Side-chain variants of a minibinder against a DNA polymerase beta domain protein

The target is a DNA polymerase beta domain protein region from Syntrophomonadaceae.

Target sequence: MAEGKGRADISDYRVLRRRLLGLEERKKERLYRLAWQRAVDVATMLKERYGAGEVYLYGSLAWGGFDEHSDIDLFVVGLAGEYWQAYIDAEAAASPFLVSVACAEDCTESLKAKVKEKGVRL

Starting binder sequence: QSILEKARDLKKEVLKVYELVKKDKEDPETQRKIKRVVRKGRALAKEFYVELFRLEAKIAEYGAEAMRKEKEEAEEAERIMKRIFALNLEIKN

Predicted structure:
């Protein structure tokens, strides 16, 4: 058997786990702040380059529970430019996060109401 | 398979997931399907963007009238893709 460090006892595993959870919490906070900045950058770009009237943040970034696999969910009112060009530019601006861009005209009244009630206007 | 056919197929898949969400959004299988159709929507959108670029090149070479049918199909696919994104936003949240 290779020279081992010996088996860690159960208390060592618990201490290590707490330290790892603390590191994970700091990583999540940095991720959250970066995603928020990217959401603002995308919203600014959509307004300036594509004529968007209003941009709302929706979903886990707005309400909590955002993680490294989560999307930045955006709801847009009044997009005047080419939608697909805007979407591709939004994905580039949101990097490394994935982004979803939905136009109000394509959404149900239920979704519009939830966005107006619970969304964050950017 | 054409981009329009792919868009129509994906819309059908998204609508099926939409019905599952109405029954039990928290079901783990339903959550997996939500992530799947969202990823498929992004992948198809990127493929669609490439096809639009190619169509613009063909219009420059052969003229808009020669490419009219392809342009009409792209416009229809675009409408379906926008609907897919709206549905996906709703089922995710």
């Amino acid at each position: 058997m290779a020279e081992g460090k010996g088996r860690a006892d159960i208390s060592d595993y618990r201490v290590l786990r707490r330290r790892l959870l603390g590191l994970e919490e700091r990583k999540k906070e940095r991720l959250y702040r970066l995603a928020w900045q990217r959401a603002v950058d995308v919203a600014t770009m959509l307004k300036e380059r594509y004529g968007a009237g209003e941009v709302y943040l929706y979903g886990s970034l707005a309400w909590g529970g955002f993680d490294e696999h989560s999307d930045i969910d955006l709801f847009v009112v009044g997009l005047a430019g080419e939608y697909w060009q805007a979407y591709i530019d939004a994905e580039a601006a949101a990097s490394p996060f994935l982004v979803s861009v939905a136009c109000a005209e394509d959404c149900t009244e239920s979704l519009k109401a939830k966005v107006k009630e619970k969304g964050v206007r950017l | 398979q054409s981009i329009l056919e792919k868009a129509r197929d994906l819309k059908k898949e998204v609508l099926k997931v939409y019905e599952l969400v109405k029954k039990d959004k928290e079901d783990p299988e339903t959550q997996r399907k939500i992530k799947r159709v969202v990823r498929k929507g992004r992948a198809l959108a990127k493929e669609f963007y490439v096809e639009l670029f190619r169509l613009e090149a063909k219009i420059a070479e052969y003229g808009a009238e020669a490419m009219r049918k392809e342009k009409e199909e792209a416009e229809e696919a675009e409408r379906i893709m926008k609907r897919i994104f709206a549905l996906n936003l709703e089922i995710k949240n």

Nothing here rests on binding measurements; every structure and every outcome is a prediction.

The first candidate makes the mutation p.Lys82Thr in helix 3 of the starting binder, its parent. Lys82 lies against target Tyr83 and Asp106 and forms a salt bridge with target Glu105. The candidate ranks far worse and is dropped. It cannot be placed reliably on the target, so its contacts are unknown, but a short, beta-branched threonine probably lacks the reach this site needs.

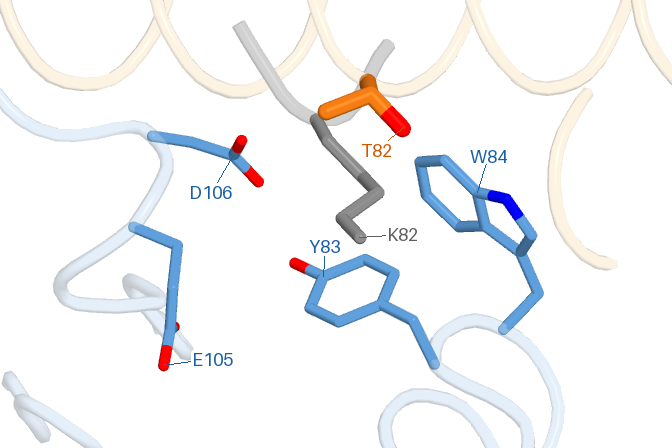
The site of p.Lys82Thr, with the old side chain in gray, the new one in orange, and target Tyr83, Trp84, Glu105 and Asp106 in blue. Here and below, any dashes link polar atoms that lie close in one sampled model; a bond that most other predictions lack is treated as absent in the text.

The mutation p.Met81Ile changes the neighbouring binder residue, which rests on target Trp84. Predicted binding is about the same, and the parent stays. Isoleucine also touches Trp84, suggesting that either hydrophobic side chain serves. Binder Lys82 gains contact with that tryptophan and loses its salt bridge to target Glu105.

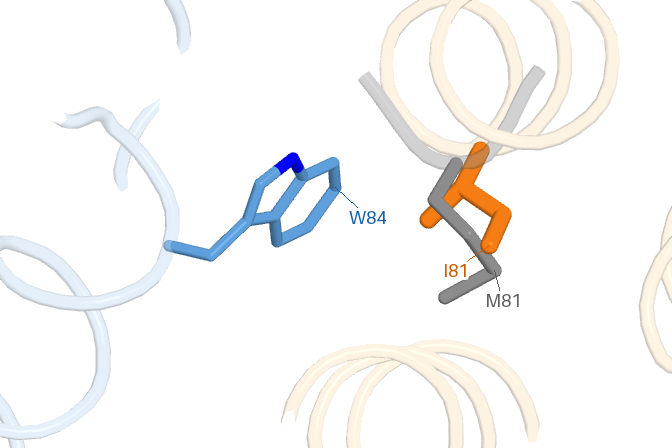
The mutation p.Met81Ile beside target Trp84.

With p.Lys82His, an imidazole ring replaces the binder lysine that reaches target Tyr83, Glu105 and Asp106. This candidate is expected to be a much weaker binder and is set aside. No dependable bound arrangement emerges. Histidine is shorter than lysine and mostly uncharged, so it may supply neither the reach nor the charge for this acidic patch.

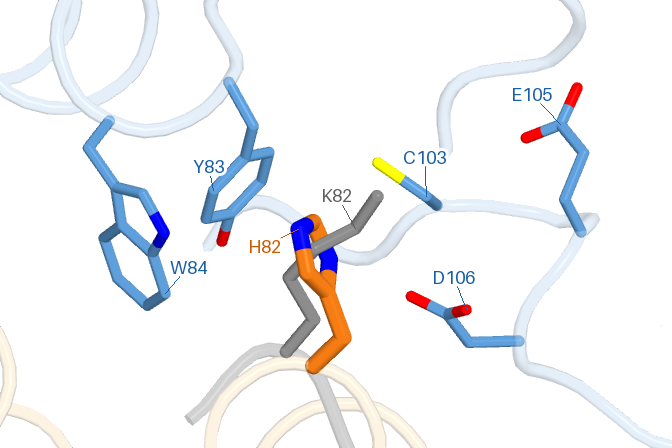
The mutation p.Lys82His among target Tyr83, Trp84, Cys103, Glu105 and Asp106.

In binder helix 2, p.Lys46His replaces a lysine that forms a salt bridge with target Glu91. The candidate ranks better and becomes the parent. His46 both hydrogen-bonds to Glu91 and lies against it, while binder Tyr49 picks up a contact with target Gln85. A compact ring may fit this spot more snugly than a flexible lysine while still giving the carboxylate a polar partner.

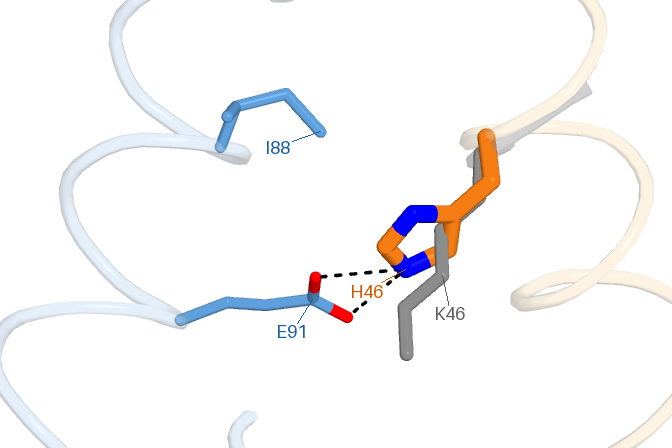
The mutation p.Lys46His with target Ile88 and Glu91.

The mutation p.Phe85Trp enlarges a ring on binder helix 3 that sits against target Trp84 and Tyr87. Predicted binding is far weaker, so the parent keeps Phe85. The modelled complex is too uncertain to read for contacts. A likely explanation is that the space beside the two target rings cannot hold an indole.

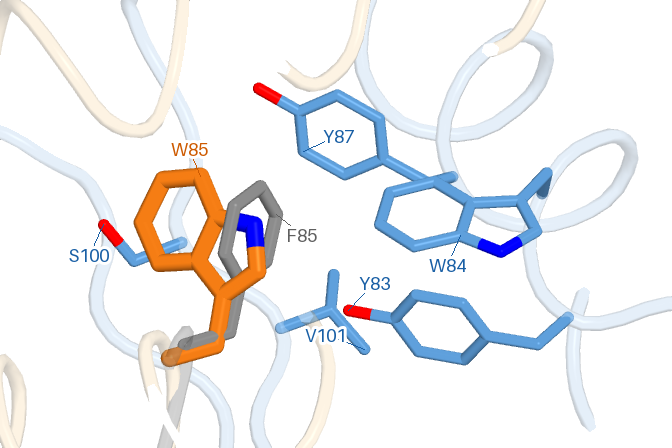
The site of p.Phe85Trp, showing target Tyr83, Trp84, Tyr87, Ser100 and Val101.

Another candidate carries p.Lys82Val. In the current parent, the lysine touches target Tyr83, Cys103 and Asp106 and pairs its charge with both Glu105 and Asp106. The result is a far poorer predicted binder, with no trustworthy placement on the target, and it goes no further. Valine has roughly the shape of threonine without the hydroxyl, which points to short reach, and perhaps the cost of beta-branching in a helix, as their shared problem.

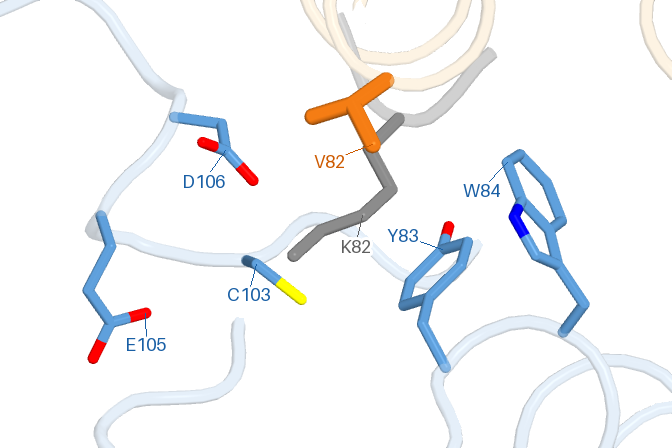
The mutation p.Lys82Val near target Tyr83, Trp84, Cys103, Glu105 and Asp106.

The mutation p.Arg42Glu reverses a charge on binder helix 2, where the arginine forms a salt bridge with target Asp71 and leans on target Leu98. It ranks far below the parent, and Arg42 is retained. The prediction settles on no convincing complex. Glutamate presumably turns the attraction to Asp71 into repulsion, and it offers less side chain for Leu98 to rest against.

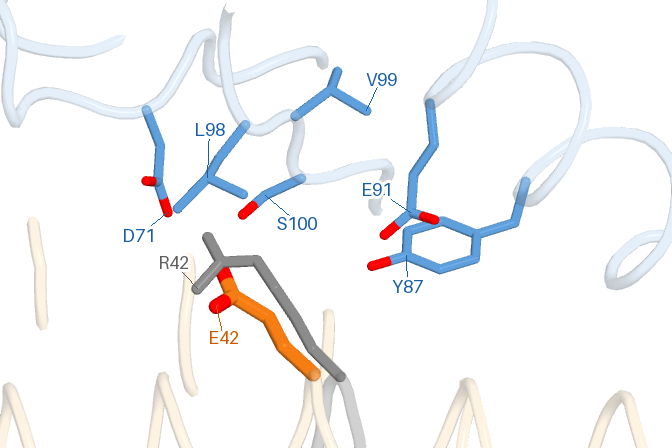
The site of p.Arg42Glu, with target Asp71, Tyr87, Glu91, Leu98, Val99 and Ser100.

At the binder's C-terminus, p.Asn93Met replaces a residue that touches target Tyr58 and hydrogen-bonds to target Asp73. The ranking hardly moves, and Asn93 stays. Methionine lies instead against target Trp63, Lys114 and Val115. Binder Phe85 gains target Tyr83, and binder Leu89 gains target Phe75 and Val115. However, binder Lys82 loses target Cys103 and Glu105, and binder Arg83 loses its hydrogen bond to the backbone of target Asp106. The gains and losses appear to cancel.

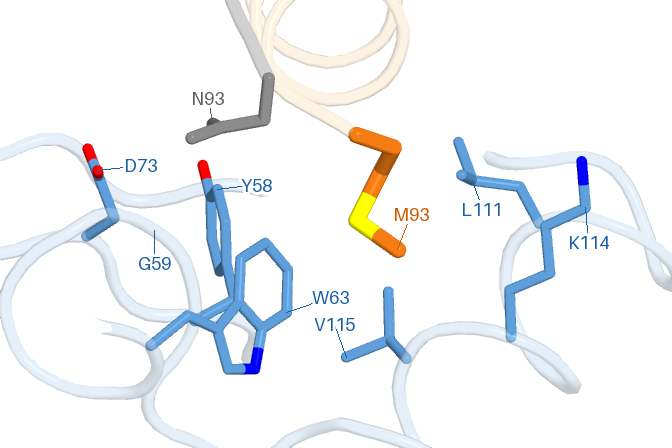
The mutation p.Asn93Met among target Tyr58, Trp63, Asp73, Lys114 and Val115.

The mutation p.Leu89Met alters a residue of binder helix 3 that contacts target Tyr58, Asp73, Ala102 and Leu111. Predicted binding is much stronger, and this candidate, which also carries His46, is the new parent. Met89 keeps those partners and extends to Leu74, Ser100 and Val101 on the target's strands, while binder Glu90 gains a hydrogen bond to target Ser110. The longer, unbranched chain probably fills space that leucine cannot reach.

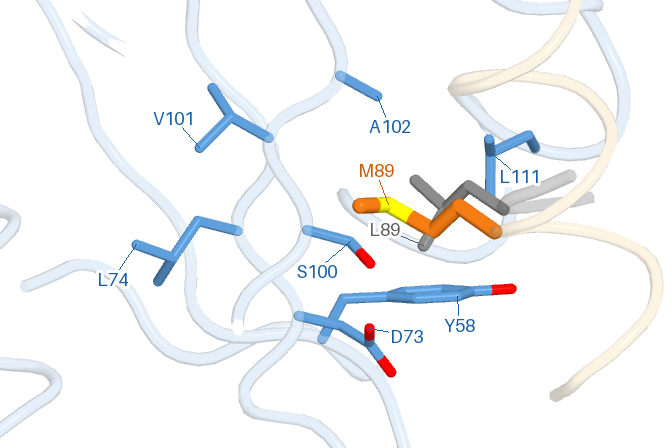
The site of p.Leu89Met, showing target Tyr58, Asp73, Leu74, Ser100, Val101, Ala102 and Leu111.

On binder helix 2, p.Tyr49Leu replaces a tyrosine that lies across target Trp84, Gln85 and Ile88 and hydrogen-bonds to Gln85. The candidate is a poorer predicted binder and is not kept. Leucine still meets Trp84 and Ile88 but loses Gln85 altogether, and binder Met89 no longer touches target Val101. The site seems to reward tyrosine's length and polar tip as well as its hydrophobic surface.

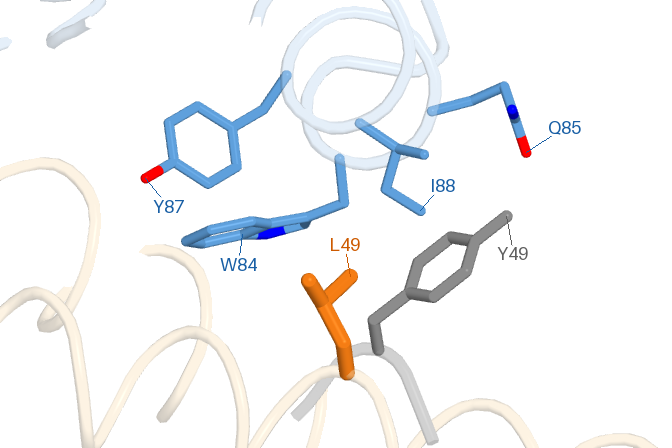
The mutation p.Tyr49Leu with target Trp84, Gln85, Tyr87 and Ile88.

One turn along that helix, p.Leu52Ile moves the branch point of a side chain that touches target Trp84. This candidate ranks about level with the parent, which remains in place. Ile52 has no consistent contact with the target, and binder Glu78 comes near the similarly charged target Glu82. The contact made by Leu52 may therefore be a minor one.

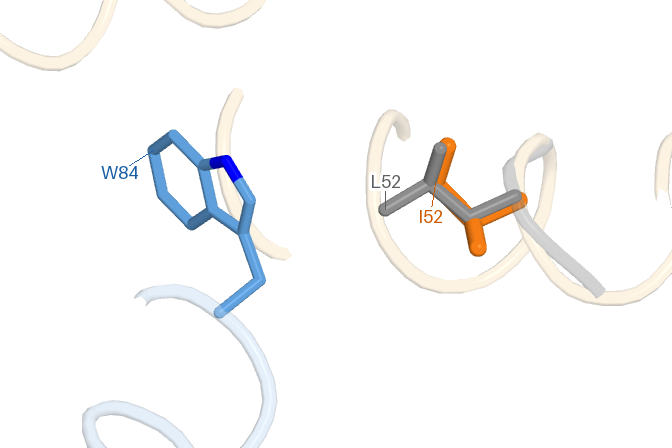
The mutation p.Leu52Ile beside target Trp84.

The mutation p.Phe85Tyr adds a hydroxyl to the binder ring that meets target Trp84 and Tyr87. The candidate is expected to bind far more weakly and is discarded. Its position on the target cannot be assigned with confidence. Taken with the tryptophan result, this suggests a tight site with no room for added bulk, and burying a hydroxyl without a partner could add to the cost.

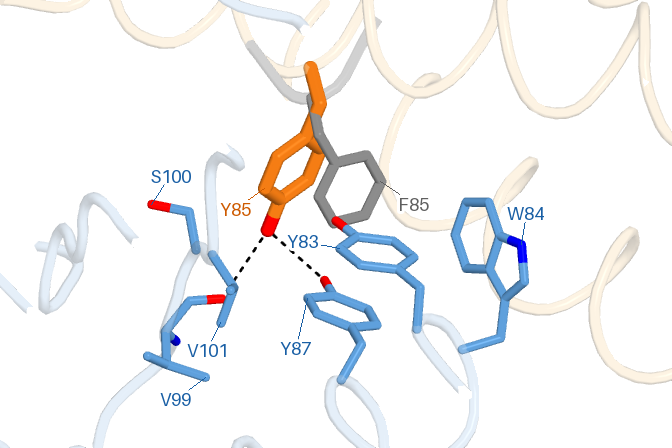
The site of p.Phe85Tyr, with target Tyr83, Trp84, Tyr87, Val99, Ser100 and Val101.

With p.Glu78Ser, a small neutral residue replaces a glutamate on binder helix 3 that rests against target Trp84. The candidate ranks far better and takes over as parent, with His46 and Met89 carried along. Ser78 hydrogen-bonds to Trp84, and binder Arg42 gains a hydrogen bond to the backbone of target Val99. Binder Lys82 now touches Trp84 and gives up its salt bridge to target Glu105. The benefit plausibly comes from the new hydrogen bonds. Removing a negative charge may also help, since Glu78 approaches target Glu82 in some of the modelled complexes.

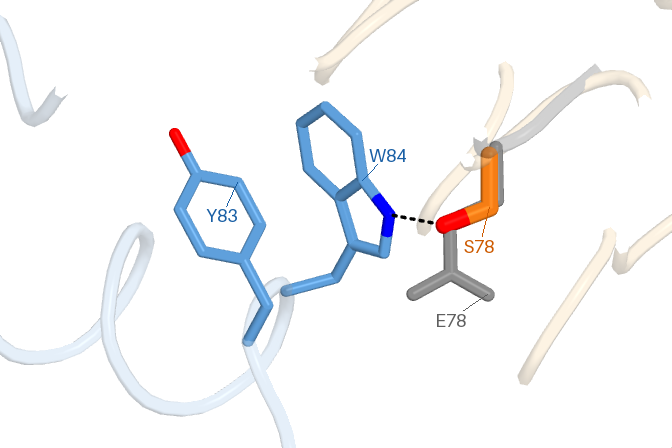
The mutation p.Glu78Ser beside target Tyr83 and Trp84.

The mutation p.Phe85Leu puts a smaller, aliphatic side chain where the binder's phenylalanine contacts target Trp84 and Tyr87. Predicted binding is essentially unchanged, and the parent keeps Phe85. Leucine reaches both target rings. Elsewhere, hydrogen bonds from binder Arg42 to target Ser100 and from binder Asn93 to target Lys114 disappear, as does the contact of binder Met89 with target Val101. Position 85 apparently needs a nonpolar group of limited size, which need not be aromatic.

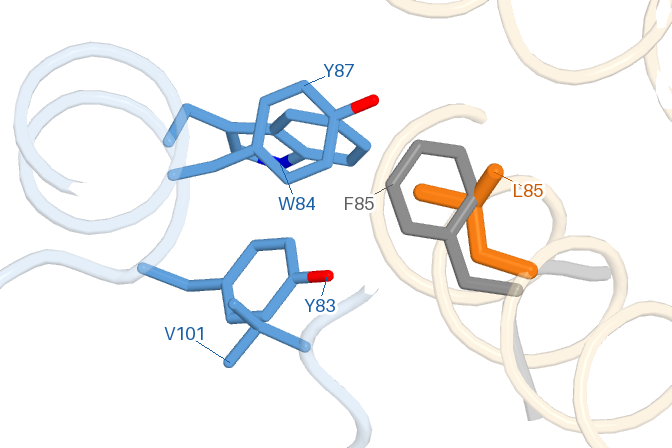
The site of p.Phe85Leu, showing target Tyr83, Trp84, Tyr87 and Val101.

Near the end of binder helix 3, p.Glu90Asp shortens an acidic side chain that hydrogen-bonds to target Thr108 and Ser110 and touches target Leu111. The candidate ranks worse, so Glu90 stays. Aspartate keeps these interactions and adds a salt bridge and a backbone hydrogen bond with target Lys114, while binder Asn93 loses its own backbone bond to that lysine. The contacts do not readily explain the decline.

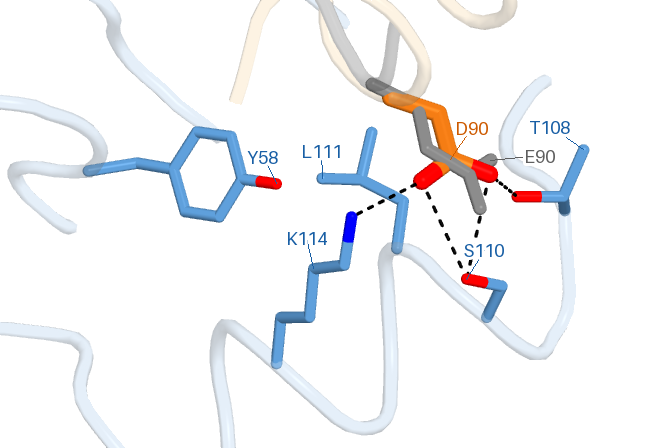
The mutation p.Glu90Asp among target Tyr58, Thr108, Ser110, Leu111 and Lys114.

The mutation p.Lys82Met substitutes an uncharged chain of similar length for the binder lysine, which in this parent lies along target Tyr83, Trp84 and Asp106. Predicted binding is weaker, and the lysine is kept. Methionine touches the same residues, and binder Glu90 adds packing against target Thr108. A long, unbranched chain seems enough to preserve the bound arrangement, while lysine's charge probably adds attraction to the acidic patch even without a steady salt bridge.

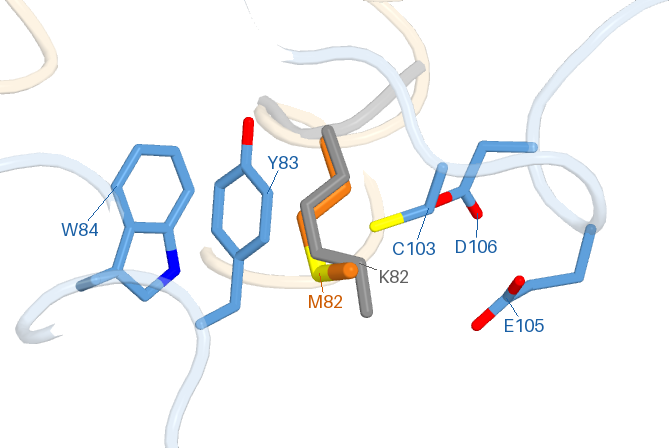
The site of p.Lys82Met, with target Tyr83, Trp84, Cys103, Glu105 and Asp106.

The best design of the series combines p.Lys46His, p.Glu78Ser and p.Leu89Met. It ranks far better than the starting binder, and its interface is predicted with confidence.

Final binder sequence: QSILEKARDLKKEVLKVYELVKKDKEDPETQRKIKRVVRKGRALAHEFYVELFRLEAKIAEYGAEAMRKEKEEAEEASRIMKRIFALNMEIKN

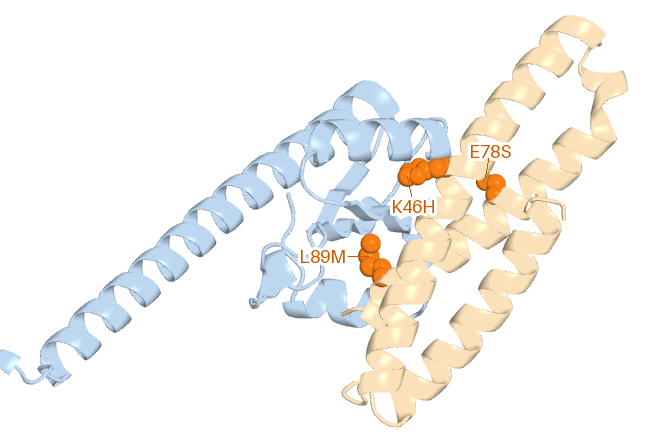
The whole final complex, with the target in pale blue, the binder in pale orange, and the side chains that differ from the start as orange spheres.

The predictions favor a binder whose helices 2 and 3 enclose target Trp84, here through Ala45, Phe48, Tyr49, Leu52, Ser78, Met81, Lys82 and Phe85. Within that group, they prefer a small hydrogen-bonding serine to glutamate at 78, and a tyrosine at 49 that also reaches target Gln85. Binder position 82 does best with a long, positive side chain near target Glu105 and Asp106, and position 85 with phenylalanine or leucine. Binder positions 52 and 81 are more forgiving, as each accepts isoleucine with little change.

Beyond the tryptophan, the predictions favor arginine at binder position 42, facing target Asp71, and histidine at 46, facing target Glu91. They also favor a flexible, hydrophobic methionine at binder position 89 against the target's strands, and glutamate at 90 beside target Thr108 and Ser110.

The changes to avoid most in the binder are a negative charge at 42, short or ring-shaped side chains at 82, and anything larger than phenylalanine at 85. Leucine at 49, methionine at 82 and aspartate at 90 carry smaller but clear predicted costs. Added contacts alone are an unreliable guide, since those made by Asp90 and Met93 bring no gain in predicted binding.